# Side-chain requirements for a minibinder against PilH

The chosen site on the twitching motility protein PilH, from Pseudomonadota, posed a problem of mixed chemistry. Exposed aromatic rings lay among arginines, a lysine and polar amides, so a binder had to cover nonpolar surface without stranding the charges beside it.

Target sequence: MKRFFRKPNQPAQDASSDSAADSATVLVVDDSPTETRILTHTLTKAGYRVETATNGEEAIEAVRQSRPDLILMDVIMPVLNGYQATRQLRRDPQTADIPIIMVTTKDMQTDRAWGMRQGANDYLVKPVDRQLLLERIRDLLGD

Starting 70-residue binder: SEEEEFIEDYLEFYVEFLAEEYRGVKDLRKLAEIIANLAYNSFYDIGFEVDEEFLRELYRRTLEKLRARR

Backbone model:
Amino acid sequence: MKRFFRKPNQPAQDASSDSAADSATVLVVDDSPTETRILTHTLTKAGYRVETATNGEEAIEAVRQSRPDLILMDVIMPVLNGYQATRQLRRDPQTADIPIIMVTTKDMQTDRAWGMRQGANDYLVKPVDRQLLLERIRDLLGD
Amino acid sequence: SEEEEFIEDYLEFYVEFLAEEYRGVKDLRKLAEIIANLAYNSFYDIGFEVDEEFLRELYRRTLEKLRARR
């Protein structure tokens, strides 16, 4: 009885997607491994399935592979920043309706206003209160 | 390109937003300098490669946009 498939530490080629239908999936987009771990822990404890990406291009690819129910999008990232990624997702009819919360260190009124103009549904400044984050996610998911 | 379109739209937004906040600055060249420097810093923050030539271009475009608002 040593090795069963209860531990998903296997290579990516073993990916199964059957259980995604039972809970909402949140895509966390952040180039910081520490921030990603913190957000993943918070969301997993709250009952969400979590997928991750480390920049805007990875985020767009992840969305096309497996459509999440909501996206947490950092702004300051390499390759493609969160403003650019949000803009591109909104311009694609297949992804345009996915709720996006920007979660970022950029805290000026212009930063928030521009993020909302790109199509973000909400904008939270780091460090984000755990309860507030979960409340905003529930509001956008219609819970 | 998508990147150039993003830059142009971002700068247009910056001009619209900051021209209202800096309404007290009547000299359009001085206003353009203020806005272009703030936009330059924001482009740097979000990952664009920026240099002196980019700042001069931001200034030139900002001044054009401010004059067109009249």
């Amino acid at each position: 009885m040593k090795r069963f498939f209860r531990k998903p530490n296997q290579p990516a080629q073993d990916a199964s997607s059957d259980s995604a239908a039972d809970s909402a999936t949140v895509l966390v987009v952040d180039d910081s491994p520490t921030e990603t771990r913190i957000l993943t822990h918070t969301l997993t404890k709250a009952g969400y399935r979590v997928e991750t990406a480390t920049n805007g291009e990875e985020a767009i690819e992840a969305v096309r592979q497996s459509r999440p129910d909501l996206i947490l999008m950092d702004v300051i990232m390499p390759v493609l920043n969160g403003y650019q990624a949000t803009r591109q997702l909104r311009r694609d009819p297949q992804t345009a309706d996915i709720p996006i919360i920007m979660v970022t260190t950029k805290d000026m009124q212009t930063d928030r206003a521009w993020g909302m103009r790109q199509g973000a549904n909400d904008y939270l400044v780091k460090p984000v209160d755990r309860q507030l984050l979960l409340e905003r996610i529930r509001d956008l998911l219609g819970d | 390109s998508e990147e150039e379109e993003f830059i142009e739209d971002y700068l247009e937004f910056y001009v619209e937003f900051l021209a209202e906040e800096y309404r007290g600055v009547k000299d359009l060249r001085k206003l353009a300098e203020i806005i272009a420097n703030l936009a330059y810093n924001s482009f740097y923050d979000i990952g664009f490669e920026v240099d002196e030539e980019f700042l001069r271009e931001l200034y030139r475009r900002t001044l054009e946009k401010l004059r067109a608002r009249r």

All structures and outcomes below were computed, and none was confirmed by experiment. Each candidate was made from, and compared with, the working design, meaning the best so far. Mutations always refer to the binder, and target residues are identified as such.

## 1. E3R

E3, in the binder's first helix, had no lasting contact with PilH. Reversing its charge lowered predicted affinity. R3 made no contact either, but binder F6 lost its packing against target R87. An added positive charge may have been unwelcome near an arginine-rich site.

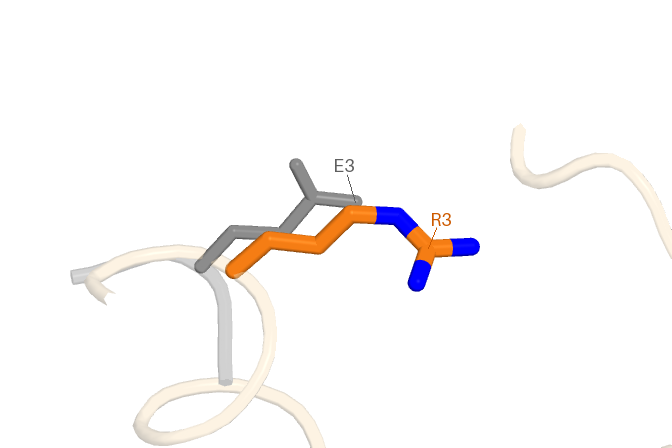
E3R, with no target residue near enough to draw; close-ups show old side chains in gray, new ones in orange and target residues in blue. In every panel, a dashed line is a polar contact in that particular model; the description keeps to bonds found in a majority of the models.

## 2. F6L + F13L + D45N + I46Q

In the first helix, F6 lay against target Y83, Q84, R87 and W114, and F13 against target A113, W114 and R117. In the second, D45 paired with target K106, while I46 touched target N81, Y83 and K106. The predicted loss was large. No reliable binding geometry emerged, plausibly because aromatic, aliphatic and ionic contacts were weakened together.

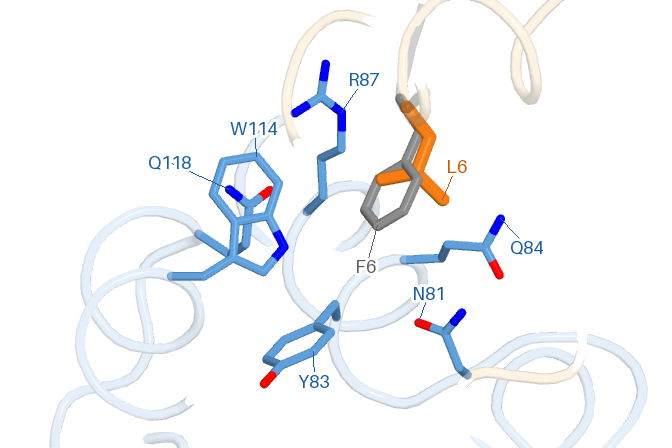
F6L, overlaid on the earlier design's pose, with target Y83, Q84, R87 and W114.

## 3. L38Q

L38, in the second helix, did not engage the target. Predicted binding was essentially unchanged, and the mutation was not kept. Q38 also stayed clear, although binder Y14 stopped resting on target T110.

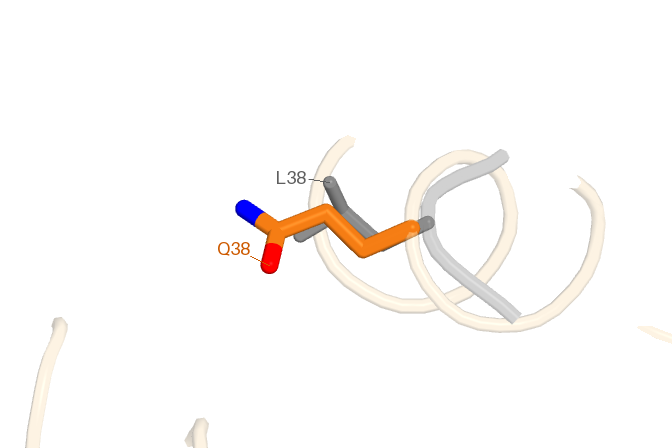
L38Q, with no target residue within drawing range.

## 4. Y14L

Y14, in the first helix, had rested on target T110. With leucine, predicted affinity was higher, and this became the working design. L14 only grazed T110, so no new contact explained the gain; the smaller side chain may have let neighbouring residues settle better.

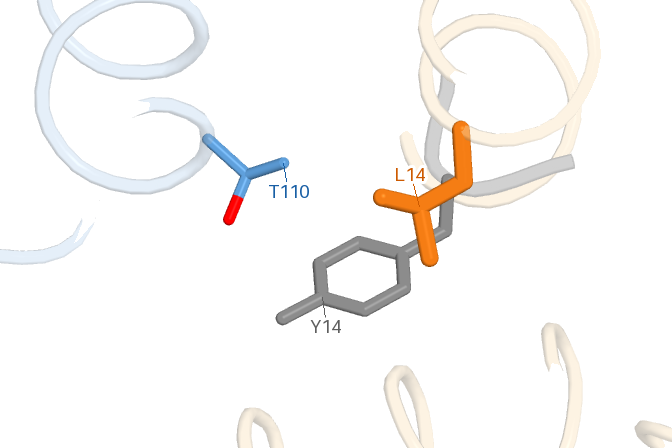
Y14L beside target T110.

## 5. F6A + Y10M + E16M + F48M

Binder F6 and Y10 both contacted target W114, E16 formed a salt bridge with target R117, and the loop residue F48 brushed target N81 and Q84. Predicted binding was sharply reduced. The binder could not be placed with confidence, perhaps because W114 had lost aromatic partners.

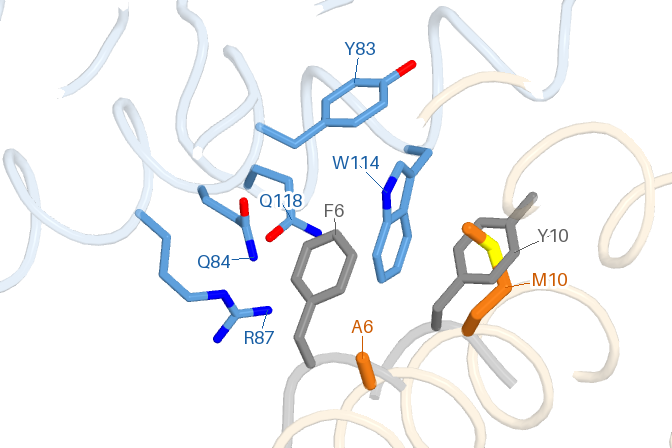
F6A and Y10M with target Y83, Q84, R87, W114 and Q118.

## 6. E5Q + F6L + D45Y + I46N

Binder E5 and D45 formed salt bridges with target R91 and K106 respectively, while F6 and I46 shared target Y83. A large predicted loss followed, with no dependable model of the complex. Removing acids and shrinking the nonpolar cover over Y83 could each have contributed.

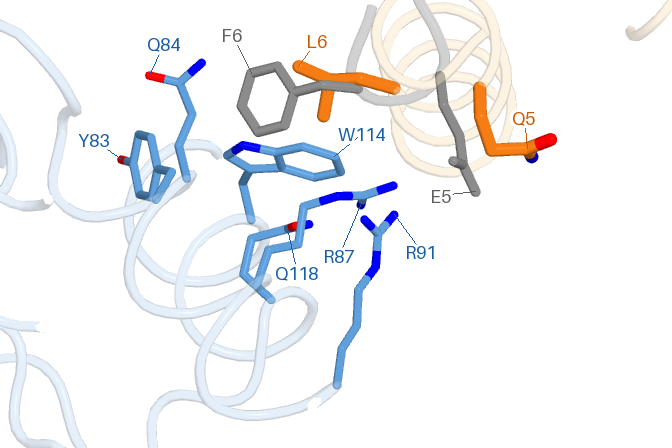
F6L and E5Q with target Y83, R87, R91 and W114.

## 7. S42K

S42, in the second helix, made only glancing contact with target K106. Predicted affinity was lower with lysine. K42 lay against target Y83, hydrogen-bonded to it and paired with target D111, but binder I46 lost its packing on K106. The long, charged side chain probably disturbed an existing fit worth more than its new bonds.

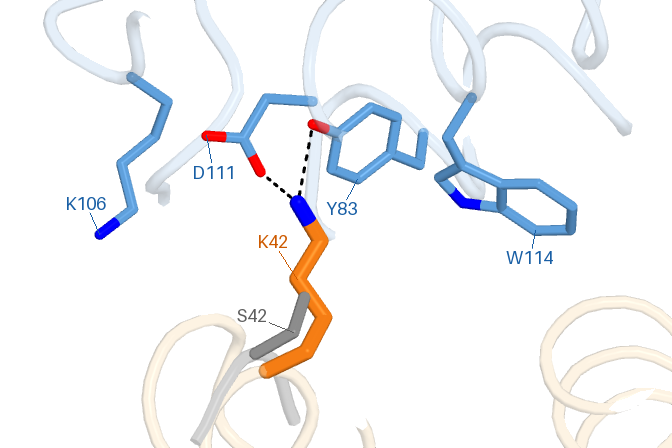
S42K among target Y83, K106, D111 and W114.

## 8. Y10T

The ring of binder Y10 lay against target W114. Threonine reduced predicted binding. T10 still touched W114 and added a hydrogen bond to it, while binder S42 and I46 also came into contact with the indole. These interactions apparently could not replace a broad aromatic surface.

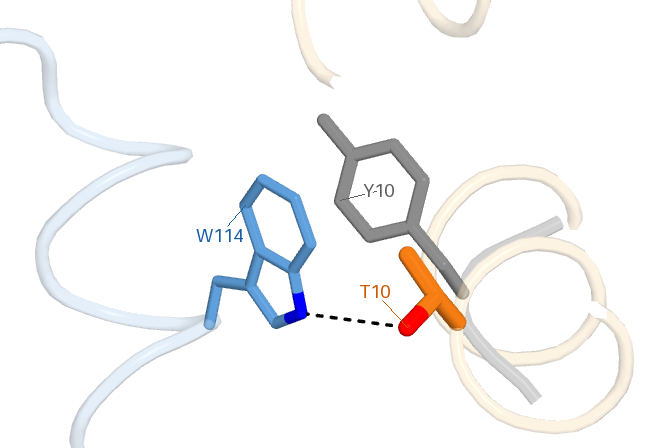
Y10T beside target W114.

## 9. D9M + F17S + L18V + F48M

Binder D9 formed a salt bridge with target R87, and F17 covered target Q109, T110 and A113. L18 skimmed target T110, and F48 target N81 and Q84. Predicted affinity was far lower, and the binder's position became uncertain. Losing the acid and the F17 ring seemed the likeliest cause, though neither was tested alone.

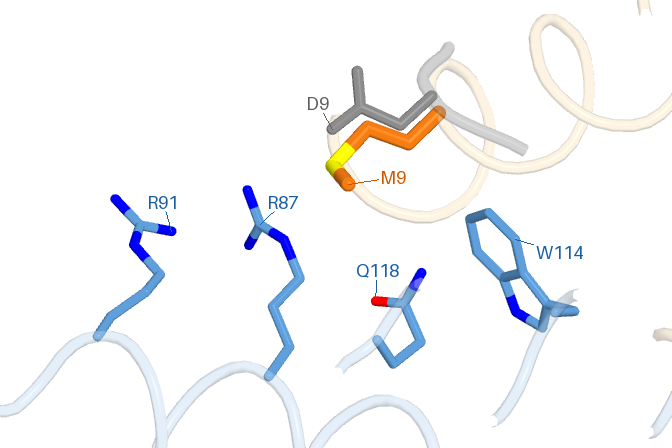
D9M with target R87, R91, W114 and Q118.

## 10. E5K + L14M + E16M + F17Q

Binder E5 and E16 paired with target R91 and R117 respectively, L14 grazed target T110, and F17 covered the patch around target A113. The result was a predicted loss. Both salt bridges disappeared, M14 and M16 made no stable contact, and K5 and Q17 merely brushed target R87 and T110 respectively. Poorer charge matching and thinner packing probably both mattered.

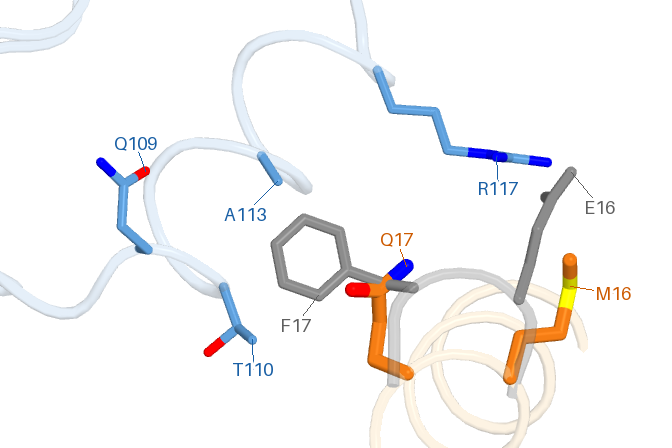
F17Q and E16M with target Q109, T110, A113 and R117.

## 11. Y10A

Here the tyrosine facing target W114 was cut back to a methyl group. Predicted affinity fell. A10 still reached W114, as did binder S42 and I46, much as with threonine. Both results suggested that neighbours could close in around a small residue without making up for the ring.

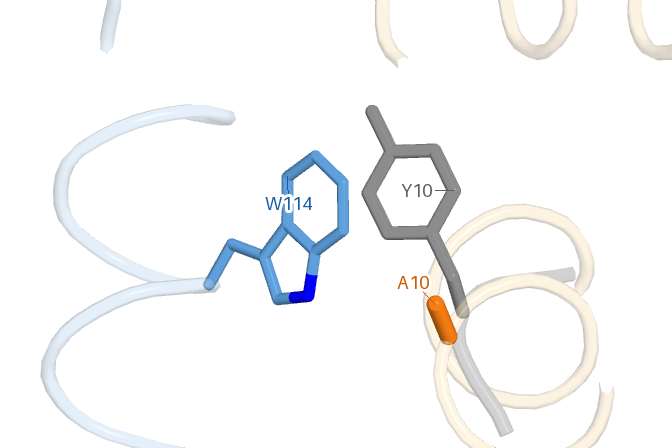
Y10A beside target W114.

## 12. E2V + F6L + D9T + F17M

Binder E2 and D9 paired with target R91 and R87 respectively, while F6 lay against target Y83 and W114, and F17 against target A113. This candidate showed a large predicted loss and no trustworthy bound arrangement. The first helix had given up both acids and rings, so the cause could not be narrowed to one position.

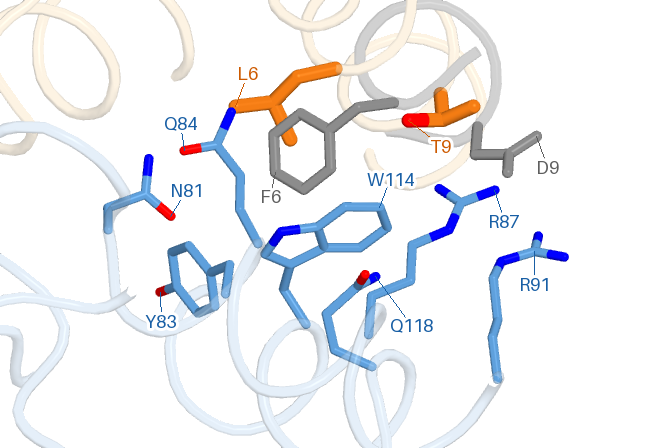
F6L and D9T with target Y83, R87, R91 and W114.

## 13. E3R + E20K + L38Q + D45E

Of these binder residues, only D45 engaged PilH, through a salt bridge with target K106. Predicted binding improved, and all four mutations entered the working design. E45 kept the bridge, Q38 hydrogen-bonded to target T110, and R3 and K20 stayed out of contact. The longer acid or the new bond may have helped, but none could be credited individually: alone, in the starting design, E3R had been unfavourable and L38Q neutral.

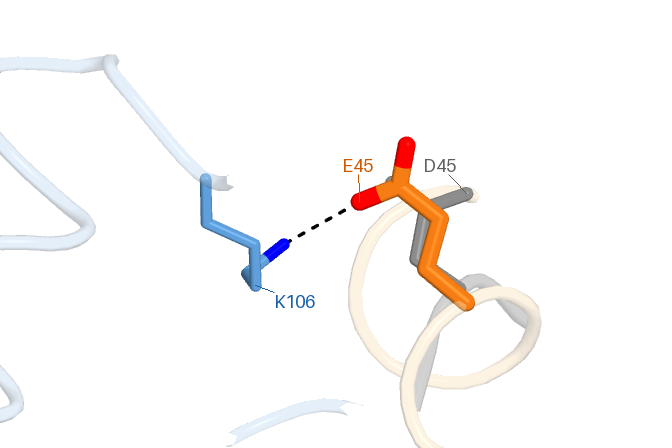
D45E beside target K106.

## 14. F6W + E21Q + E45F + F48Y

Binder F6 sat among target Y83, Q84, R87 and W114, E45 paired with target K106, F48 rested on target Q84, and E21 was free. Predicted affinity dropped steeply. W6 kept the old contacts and reached target Q118, but F45 could only lie against K106, and Y48 scarcely met Q84. Binder E5 also lost its bridge to target R91, and I46 its packing on K106. Extra aromatic bulk seemed a poor exchange for ion pairs.

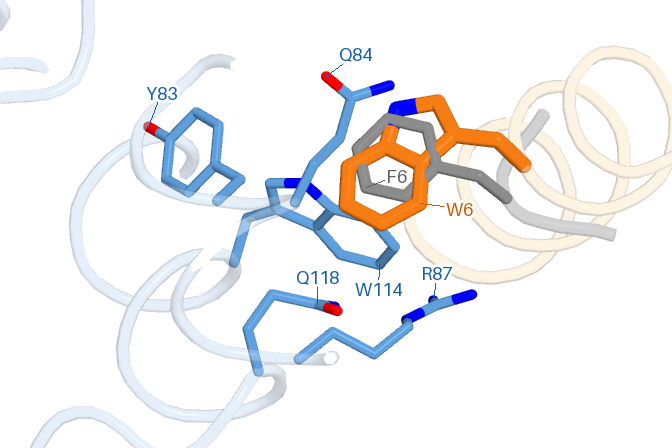
F6W among target Y83, Q84, R87, W114 and Q118.

## 15. S42K

In the current working design, S42 lightly touched target D111. Lysine brought a large predicted loss. K42 again paired with D111, and binder I46 again lost contact with target K106. The repetition supported the inference that lysine here disrupted the second helix's fit.

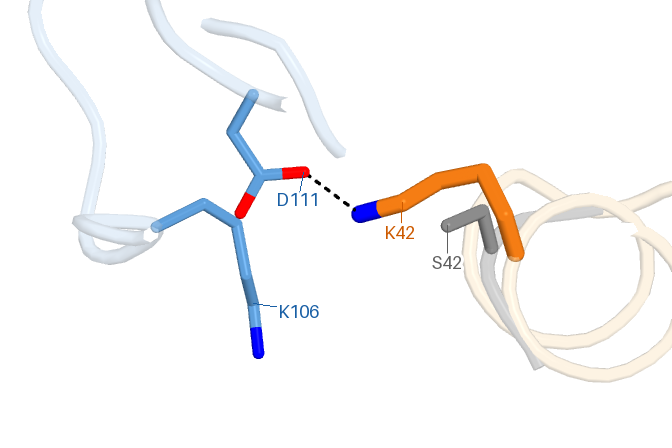
S42K with target K106 and D111.

## 16. F6L + Y10H + E45R + I46L

Binder F6 and Y10 contacted target W114, E45 paired with target K106, and I46 lay against target N81, Y83 and K106. Predicted binding was greatly reduced, and no convincing complex was obtained. An arginine facing K106 would be expected to repel it, possibly compounding the altered packing.

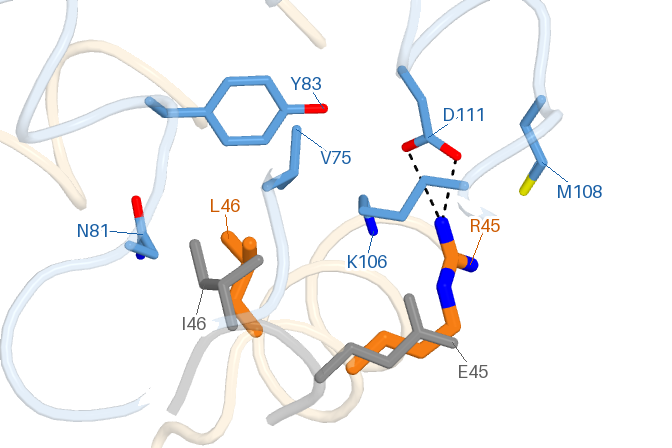
I46L and E45R with target N81, Y83, K106 and D111.

## 17. I7A + L11F + G24E + L55K

I7 and L11 lay in the first helix, G24 in a loop and L55 in the third helix, none in steady contact with PilH. This candidate gave a predicted gain and became the working design. The new residues also stayed off the target. Binder F13 gained contact with target R117, E16 lost its bridge to that arginine, and F13 and L14 left target T110. These shifts did not explain the gain, which may have arisen within the binder's own fold.

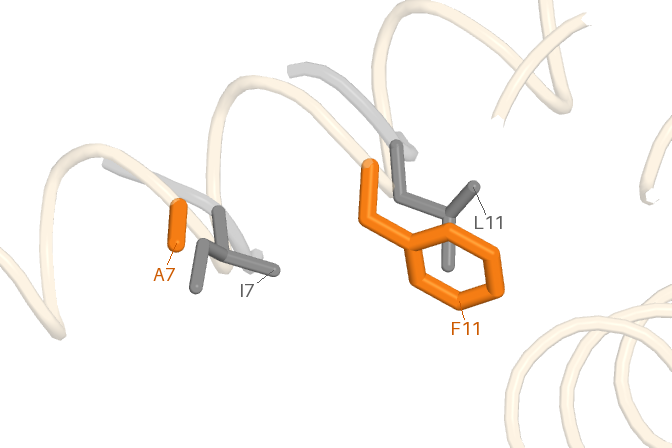
I7A and L11F, with no target residue close enough to show.

## 18. D9W + Y10I + E21S + I46L

Binder D9 paired with target R87, Y10 lay on target W114, and E21 grazed target T110. I46 touched target Y83 and K106, and its backbone hydrogen-bonded to target N81. Predicted affinity was much lower, with the binding mode unresolved. The earlier single mutations at position 10 made Y10I a plausible contributor, alongside the missing acid.

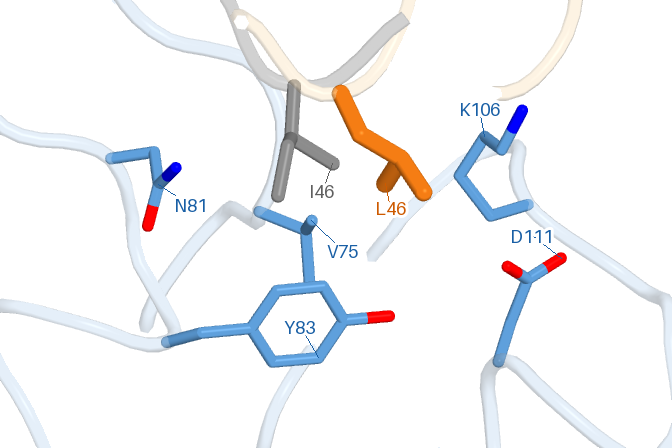
I46L with target V75, N81, Y83, K106 and D111.

## What the predictions favoured

Candidate 17 was the best overall, with a confidently modelled interface and far higher predicted affinity than the start. It carried E3R + I7A + L11F + Y14L + E20K + G24E + L38Q + D45E + L55K.

Final sequence: SEREEFAEDYFEFLVEFLAKEYREVKDLRKLAEIIANQAYNSFYEIGFEVDEEFKRELYRRTLEKLRARR

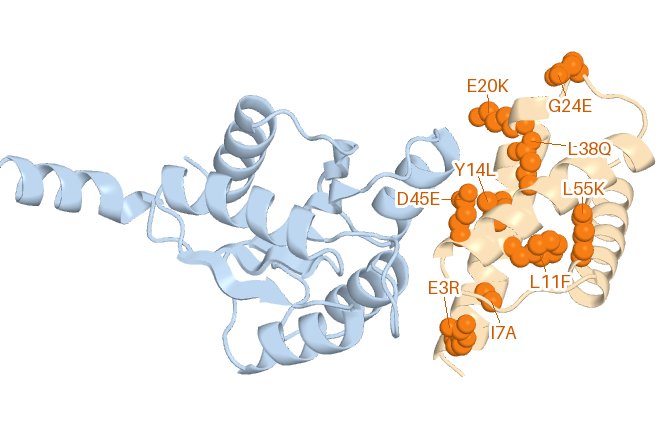
The final complex, with the target in pale blue, the binder in pale orange and side chains differing from the start as orange spheres.

The predictions favoured an aromatic stripe along the binder's first helix: F6 against target Y83 and W114, Y10 on W114, F13 across target A113, W114 and R117, and F17 over target Q109, T110 and A113. From the second helix, aliphatic I46 met target Y83 and K106. Among these, only Y10 was tested alone, so evidence for the others was less direct. At position 14, leucine was preferred to tyrosine.

Around this core, the favoured designs matched the target's positive charges with acids: E5 and D9 towards target R87 and R91, and E45 towards target K106. The changes to avoid were small residues at position 10, lysine at position 42, and combinations that stripped away the core rings or these acids, even where new contacts appeared in their place.